# Design review: a nanobody against a Flavobacteriaceae plasmid stabilization protein

The binder covers a helical surface of a plasmid stabilization protein from Flavobacteriaceae, where aromatic and aliphatic side chains lie among a few polar and charged ones.

Target: MVREIIWTNNAEADLNFCFSEFLEHCESLDVTKRIFIEIYNSVSILATNAEIYKLDLLKKNNKGNIRFFEKHSYRISYLIDTKFVYILRIRPSRKEPLEF

Starting nanobody: QVQLQESGGGLVQAGGSLRLSCTTSGRTTSNYDISWFRQAPGEEREFVGAILWIGGFRYYADSVKGRFTISRDNAKNTFYLQMNSLKTEDTAVYYCAASDPDASPNDESSPLYWGQGTQVTVSS

In silico complex, binder last:
Amino acid sequence: MVREIIWTNNAEADLNFCFSEFLEHCESLDVTKRIFIEIYNSVSILATNAEIYKLDLLKKNNKGNIRFFEKHSYRISYLIDTKFVYILRIRPSRKEPLEF
Amino acid sequence: QVQLQESGGGLVQAGGSLRLSCTTSGRTTSNYDISWFRQAPGEEREFVGAILWIGGFRYYADSVKGRFTISRDNAKNTFYLQMNSLKTEDTAVYYCAASDPDASPNDESSPLYWGQGTQVTVSS
């Protein structure tokens, strides 16, 4: 089964915030672009393989449909639905979990 | 070929707001980073901000960060520059430009295509 990937407004905002923060620290647009394009593209496998990553155990009443993975030290959380995978939140791996 | 046309320039009082539009047309109207540059009389053209094709990432010059925002409307092939809290120093001709995604959109030498420009004048 192939699901459609949906970027939520919160995930898009998170990704842009992380981009800006990384760029300010790194001071290289070329490096920042490459890293964040790779993060953006990393969700594509979820269209066909949404259940390969870990459950988000910090989410109460998670019935196996909220999961996460890490890319470039960023944690990406997502929700598995019947026809869709929703990208929920993105944060640095060493930061506290964001509210969904 | 990609064609770019700016619109929305004009005269505005300091502290005011103005929205510029950049409409793109041509055979390959997607797959470009879109940048805004400006040039005041007697000065070099300077970078204002960009929106990247992949991911929609936005990047701004320090002088406008927090006051200007870039957005896009894919259905209309149009990009917007929303300018708030305008200062007299923002007076310039504003250009939109299209760059290959592999280039640096904040570099004046990177764009492949330029619009003709639209004048913004901020009075005190």
């Amino acid at each position: 089964m192939v699901r459609e990937i949906i970027w939520t407004n919160n995930a898009e905002a998170d990704l842009n915030f992380c981009f800006s923060e990384f760029l300010e620290h790194c001071e290289s647009l070329d490096v920042t672009k490459r890293i964040f394009i790779e993060i953006y593209n990393s969700v594509s496998i979820l269209a066909t393989n949404a259940e390969i990553y870990k459950l988000d155990l910090l989410k109460k009443n998670n019935k196996g449909n909220i999961r996460f993975f890490e890319k470039h030290s960023y944690r990406i959380s997502y929700l598995i639905d019947t026809k869709f995978v929703y990208i929920l939140r993105i944060r640095p791996s060493r930061k506290e979990p964001l509210e969904f | 070929q990609v064609q770019l046309q700016e619109s929305g320039g004009g005269l505005v009082q300091a502290g005011g707001s103005l929205r510029l539009s950049c409409t793109t047309s041509g055979r390959t109207t997607s797959n470009y980073d879109i940048s805004w540059f400006r040039q005041a009389p007697g000065e070099e053209r300077e970078f204002v901000g960009a929106i990247l094709w992949i991911g929609g990432f936005r990047y701004y010059a320090d002088s406008v960060k927090g006051r200007f925002t870039i957005s896009r409307d894919n259905a209309k092939n149009t990009f917007y520059l929303q300018m708030n809290s305008l200062k007299t120093e923002d007076t310039a001709v504003y250009y939109c430009a299209a760059s290959d995604p592999d280039a640096s959109p904040n570099d004046e030498s990177s764009p492949l295509y330029w619009g003709q420009g639209t004048q913004v004048t901020v009075s005190s």

Numbering runs sequentially along each chain and follows no antibody scheme. All structures and binding effects here are computed, not measured.

At the start, the binder's CDR2 loop covers the hydrophobic target residues L15, F19, L23, F36, I37 and Y40. CDR1 and CDR3 converge on target K33, and CDR3 also reaches L29 and D30. Each variant is made from the parent, meaning the best design so far.

## CDR2 and the contacts around target K33

I to Y at position 54, with Y to R at 59, is a predicted loss for binding. In the parent, these CDR2 residues make hydrophobic contacts: I54 with target I37 and Y40, and Y59 with target L23. The variant cannot be placed reliably, so extra bulk and a new charge are only possible causes.

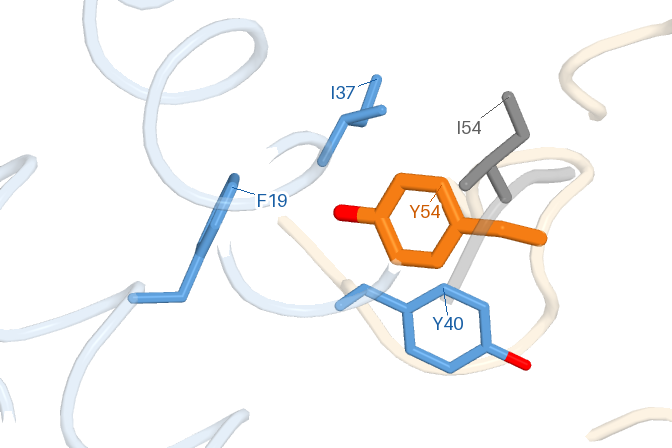
I to Y at 54, overlaid on the parent's pose near target F19, I37 and Y40, with the old side chain gray, the new one orange and target residues blue. Throughout, dashed lines are the polar contacts of just the one model drawn; the text counts only contacts that most of the models share.

L to E at position 52 and P to Q at 101 are expected to make the binder bind worse. Binder L52 rests against target F19 and K33, while the backbone of P101 hydrogen-bonds to K33. No dependable pose emerges. A carboxylate may be costly to bury beside a phenyl ring, even with a lysine nearby.

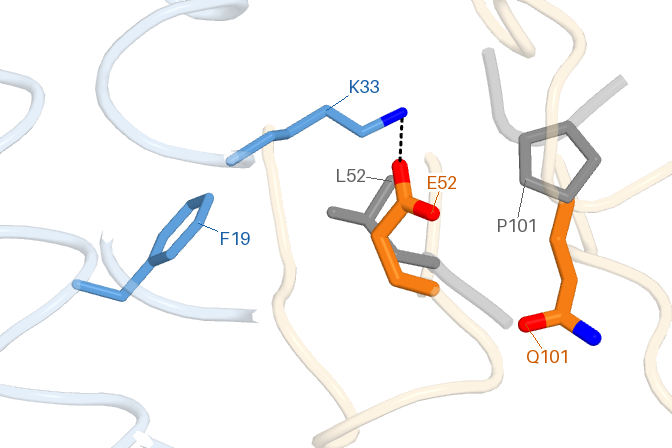
L to E at 52 and P to Q at 101, with target F19 and K33.

Changing L to F at position 52, R to Y at 58 and P to M at 105 seems to hurt predicted binding. Besides the L52 contacts, the parent has a backbone hydrogen bond from R58 to target N16, and P105 lies against target L29. The variant's placement is uncertain, leaving the cause unresolved.

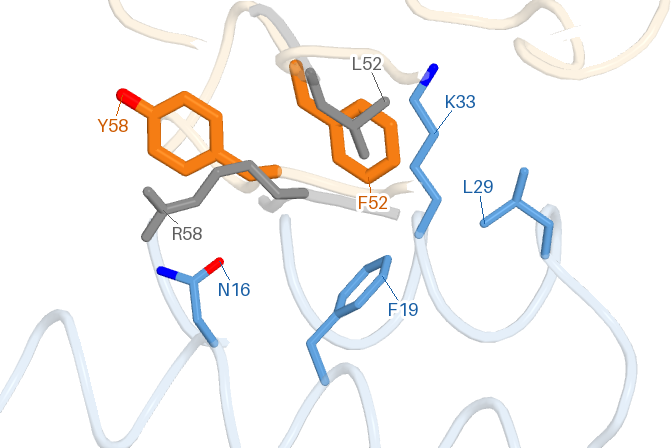
L to F at 52 and R to Y at 58, with target N16, F19, L29 and K33.

As a result of D to R at position 33, F to S at 57 and S to P at 104, modelled affinity falls. Binder D33 forms a salt bridge with target K33, F57 covers target L15, N16, F19 and F36, and S104 hydrogen-bonds to target D30. There is no reliable new pose, but each edit removes the chemistry behind a contact: a negative charge, a ring and a hydroxyl.

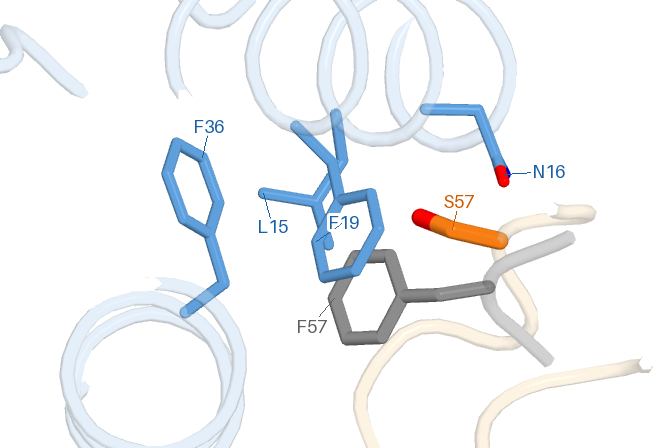
F to S at 57, overlaid on the parent's pose, with target L15, N16, F19 and F36.

## The patch at target I37 and Y40

With I to V at position 54 and A to E at 103, computed binding persists about unchanged, and the parent stays. Binder V54 still meets target I37 and Y40, and E103 keeps alanine's backbone hydrogen bond to target K33. A main-chain contact plausibly leaves some freedom in the side chain.

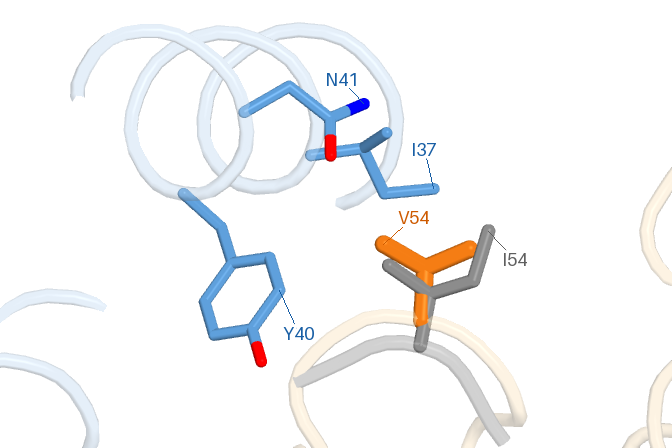
I to V at 54, with target I37, Y40 and N41.

For the variant with I to L at position 54 and G to R at 56, predicted binding strength shrinks. Leucine moves the branch of the side chain facing target I37 and Y40, while arginine replaces a glycine that only grazes target N16. Either might disturb CDR2, but the pose is too uncertain to tell.

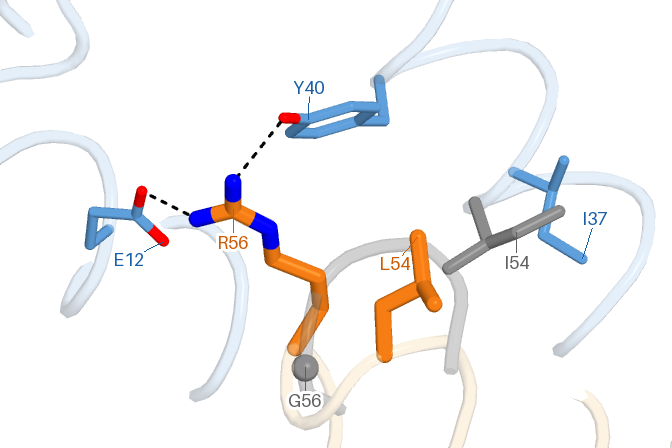
G to R at 56 and I to L at 54, with target E12, I37 and Y40.

Together, R to T at position 58, P to Y at 101 and A to R at 103 are predicted to be roughly binding-neutral. Binder Y101 and R103 retain the backbone bonds to target K33, and Y101 also contacts target I37 and hydrogen-bonds to N41. T58 loses the bond to target N16.

The pose shifts: binder W53 takes over target Y40 from I54, which gains F19 and F36, while binder F57 leaves L15 and F36. Gains and losses appear to cancel, and the edits are not kept.

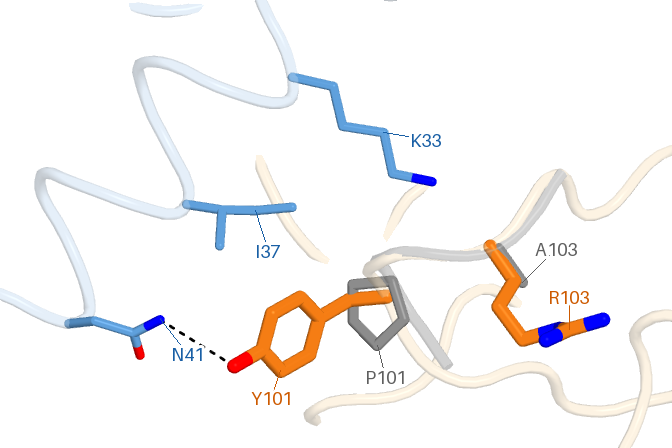
P to Y at 101 and A to R at 103, with the parent overlaid on the new pose beside target K33, I37 and N41.

## The surface around target F19

F to Y at position 57 and D to G at 100 are expected to make the binder bind better. In a shifted pose, Y57 keeps target F19 but trades L15, N16 and F36 for L23 and L29. Binder W53 gains target I37 and Y40, and L52 gains L29, while binder Y59 and P105 release L23 and L29 respectively.

Position 100 has no steady contact before or after. The tyrosine hydroxyl may favor the new ring position, or glycine may let CDR3 relax, but the effects cannot be separated. Both edits enter the parent.

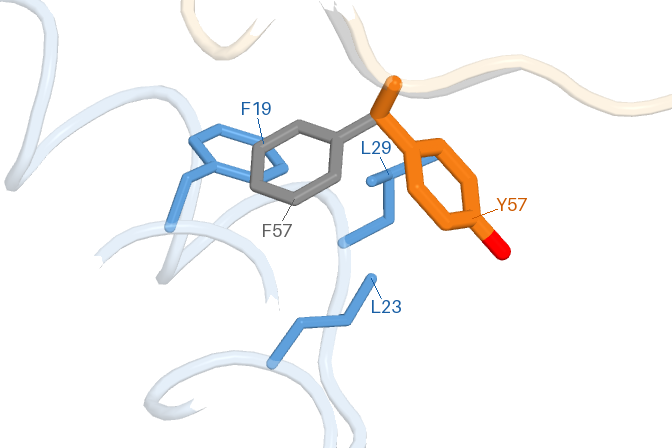
F to Y at 57, with the earlier binder overlaid on the new pose beside target F19, L23 and L29.

Changing G to S at position 55, Y to A at 57 and P to Q at 101 seems to hurt predicted binding badly. In the parent, G55 skims target N16 and F19, and P101 bonds to K33 through its backbone. No trustworthy pose results, though removing the ring that spans target F19, L23 and L29 is a plausible cause.

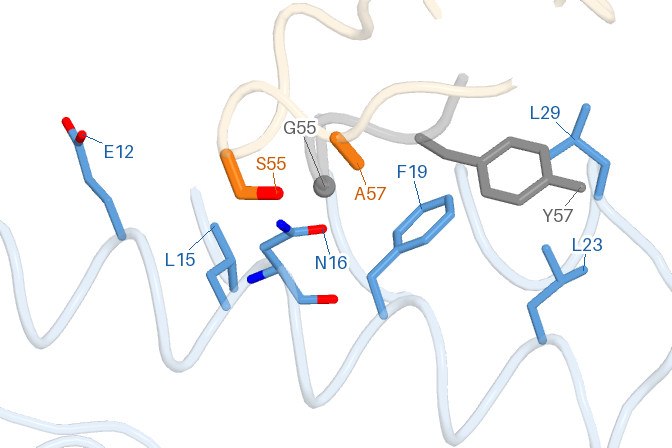
Y to A at 57 and G to S at 55, with target E12, L15, N16, F19, L23 and L29.

As a result of G to T at position 55, Y to Q at 57 and P to Y at 101, much modelled affinity is lost. The same parent contacts are at stake, and placement is again uncertain. Glutamine may be a poor substitute for a broad aromatic face, although the accompanying edits could contribute.

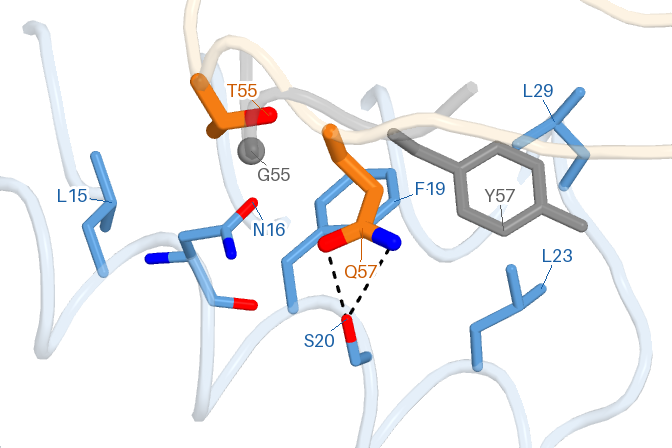
Y to Q at 57 and G to T at 55, with target L15, N16, F19, S20, L23 and L29.

With D to E at position 33, G to E at 55 and A to V at 103, computed binding deteriorates sharply. Binder D33 and A103 hold target K33 in the parent, and the new contacts cannot be established. A longer acid might misalign the salt bridge, and E55 would bring charge close to target F19.

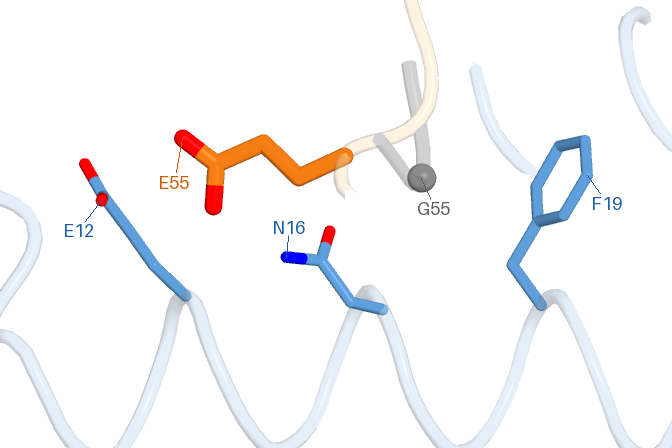
G to E at 55, overlaid on the parent's pose, with target E12, N16 and F19.

For the variant with L to M at position 52, W to L at 53 and I to F at 54, predicted binding strength shrinks greatly. In the parent, this CDR2 stretch covers target F19, L29, K33, F36, I37 and Y40. Reshaping it all at once probably spoils a close fit despite keeping it hydrophobic, though no reliable pose shows how.

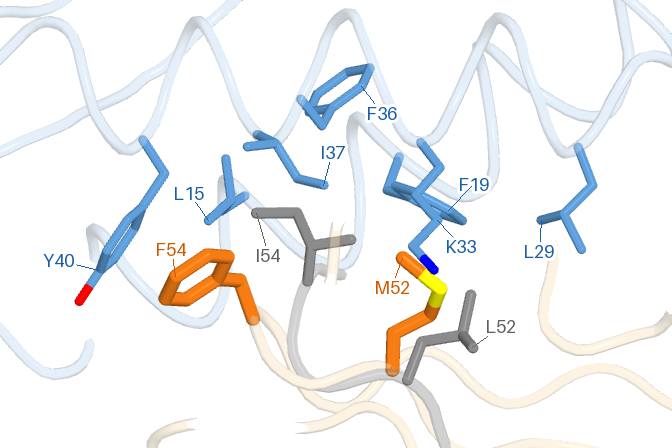
I to F at 54 and L to M at 52, with target L15, F19, L29, K33, F36, I37 and Y40.

## From target N16 across to K33

G to T at position 55, with P to M at 101, is a predicted loss for binding. Unlike glycine, T55 sits against target L15, N16 and F19 and forms a backbone hydrogen bond to N16. M101 keeps the bond to target K33. However, binder L52, W53 and I54 lose target L29, I37 and F19 respectively, suggesting that the local gain unseats the neighboring residues.

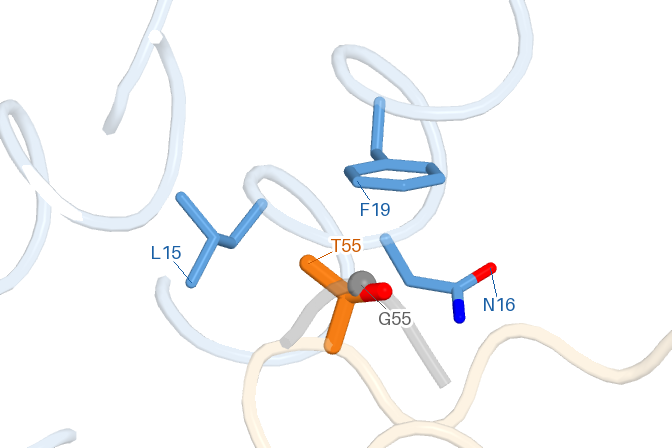
G to T at 55, with target L15, N16 and F19.

D to N at position 33, L to G at 52 and A to D at 103 are expected to make the binder bind far worse. All three original residues contact target K33, and L52 also meets L29. The variant has no dependable pose. Neutralizing the salt-bridge partner and removing the leucine side chain may leave that lysine poorly held.

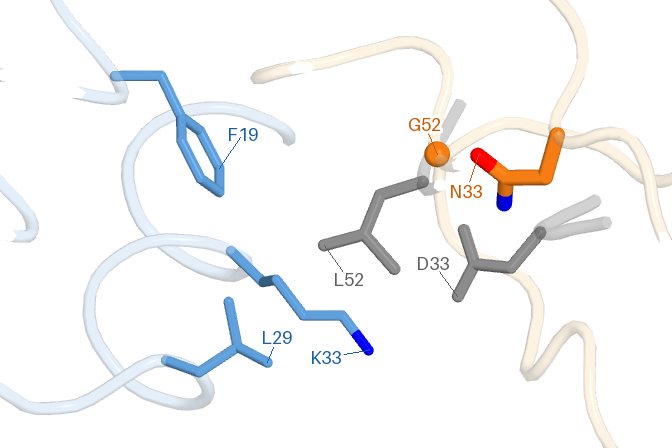
L to G at 52 and D to N at 33, with target F19, L29 and K33.

Changing I to V at position 54 and G to A at 55 seems to help predicted binding. A55 nestles against target L15 and F19 and adds a backbone hydrogen bond to N16. V54 has a narrower footprint than isoleucine, centered on target F36 and I37. Binder Y57 gains target S20, while L52 loses L29.

Valine brings no gain in its earlier pairing, so the benefit may come from alanine or from two small side chains fitting together. Both edits carry forward.

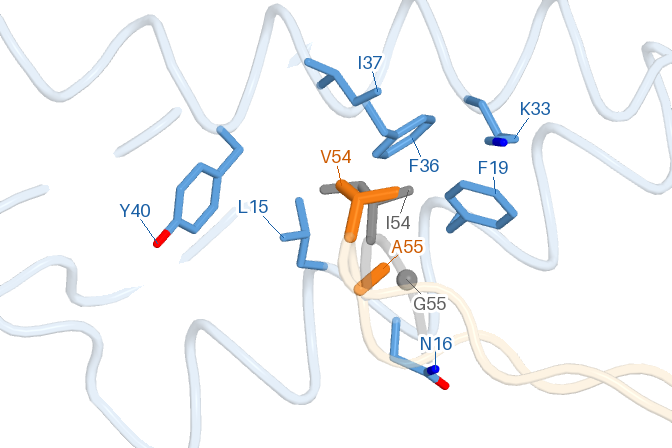
I to V at 54 and G to A at 55, with target L15, N16, F19, K33, F36, I37 and Y40.

As a result of G to N at position 56, P to Q at 101 and P to V at 105, modelled affinity is gained. Q101 keeps the backbone bond to target K33 and adds contact with I37. N56, like glycine, only brushes target N16, and V105 extends proline's faint contact with target K33 to L29 and D30. Binder Y59 regains target L23 as Y57 leaves L29.

The I37 contact may contribute, but Q101 also appears in two losing variants and cannot take sole credit. All three edits are kept.

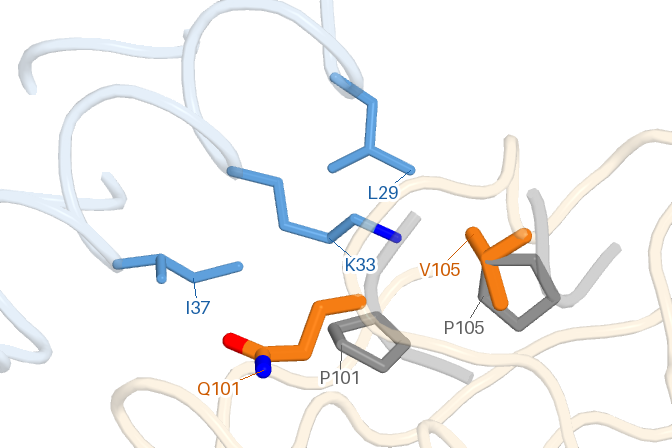
P to Q at 101 and P to V at 105, with target L29, K33 and I37.

## The whole interface

This last variant is the best overall, with a confidently modelled interface and far better predicted binding than the start. It carries V54, A55, N56, Y57, G100, Q101 and V105.

Final nanobody: QVQLQESGGGLVQAGGSLRLSCTTSGRTTSNYDISWFRQAPGEEREFVGAILWVANYRYYADSVKGRFTISRDNAKNTFYLQMNSLKTEDTAVYYCAASGQDASVNDESSPLYWGQGTQVTVSS

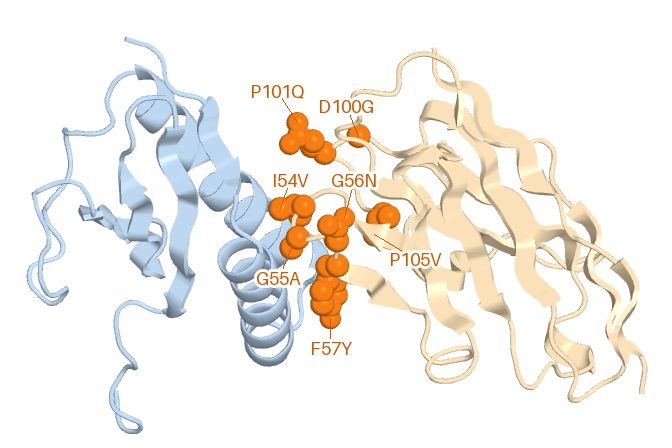
The final complex, with the target pale blue, the binder pale orange and side chains that differ from the start as orange spheres.

The predictions favor a closely fitted, mostly hydrophobic CDR2. That means leucine at 52 against target F19 and K33, tryptophan at 53 over I37 and Y40, and valine or isoleucine at 54 against F36 and I37. They also favor a small residue, alanine, at 55 beside target L15 and F19, with tyrosines at 57 and 59 covering F19, S20, L23 and L29.

Target K33 is the polar anchor, held by binder D33 and the backbones of 101 and 103, where side chains have some latitude. Binder S104 adds a hydrogen bond to target D30.

The predictions disfavor variants that replace D33, remove the ring at 57, put charge at 52 or 55, or place an aromatic at 54. Because every variant combines edits, these preferences are inferred from combinations.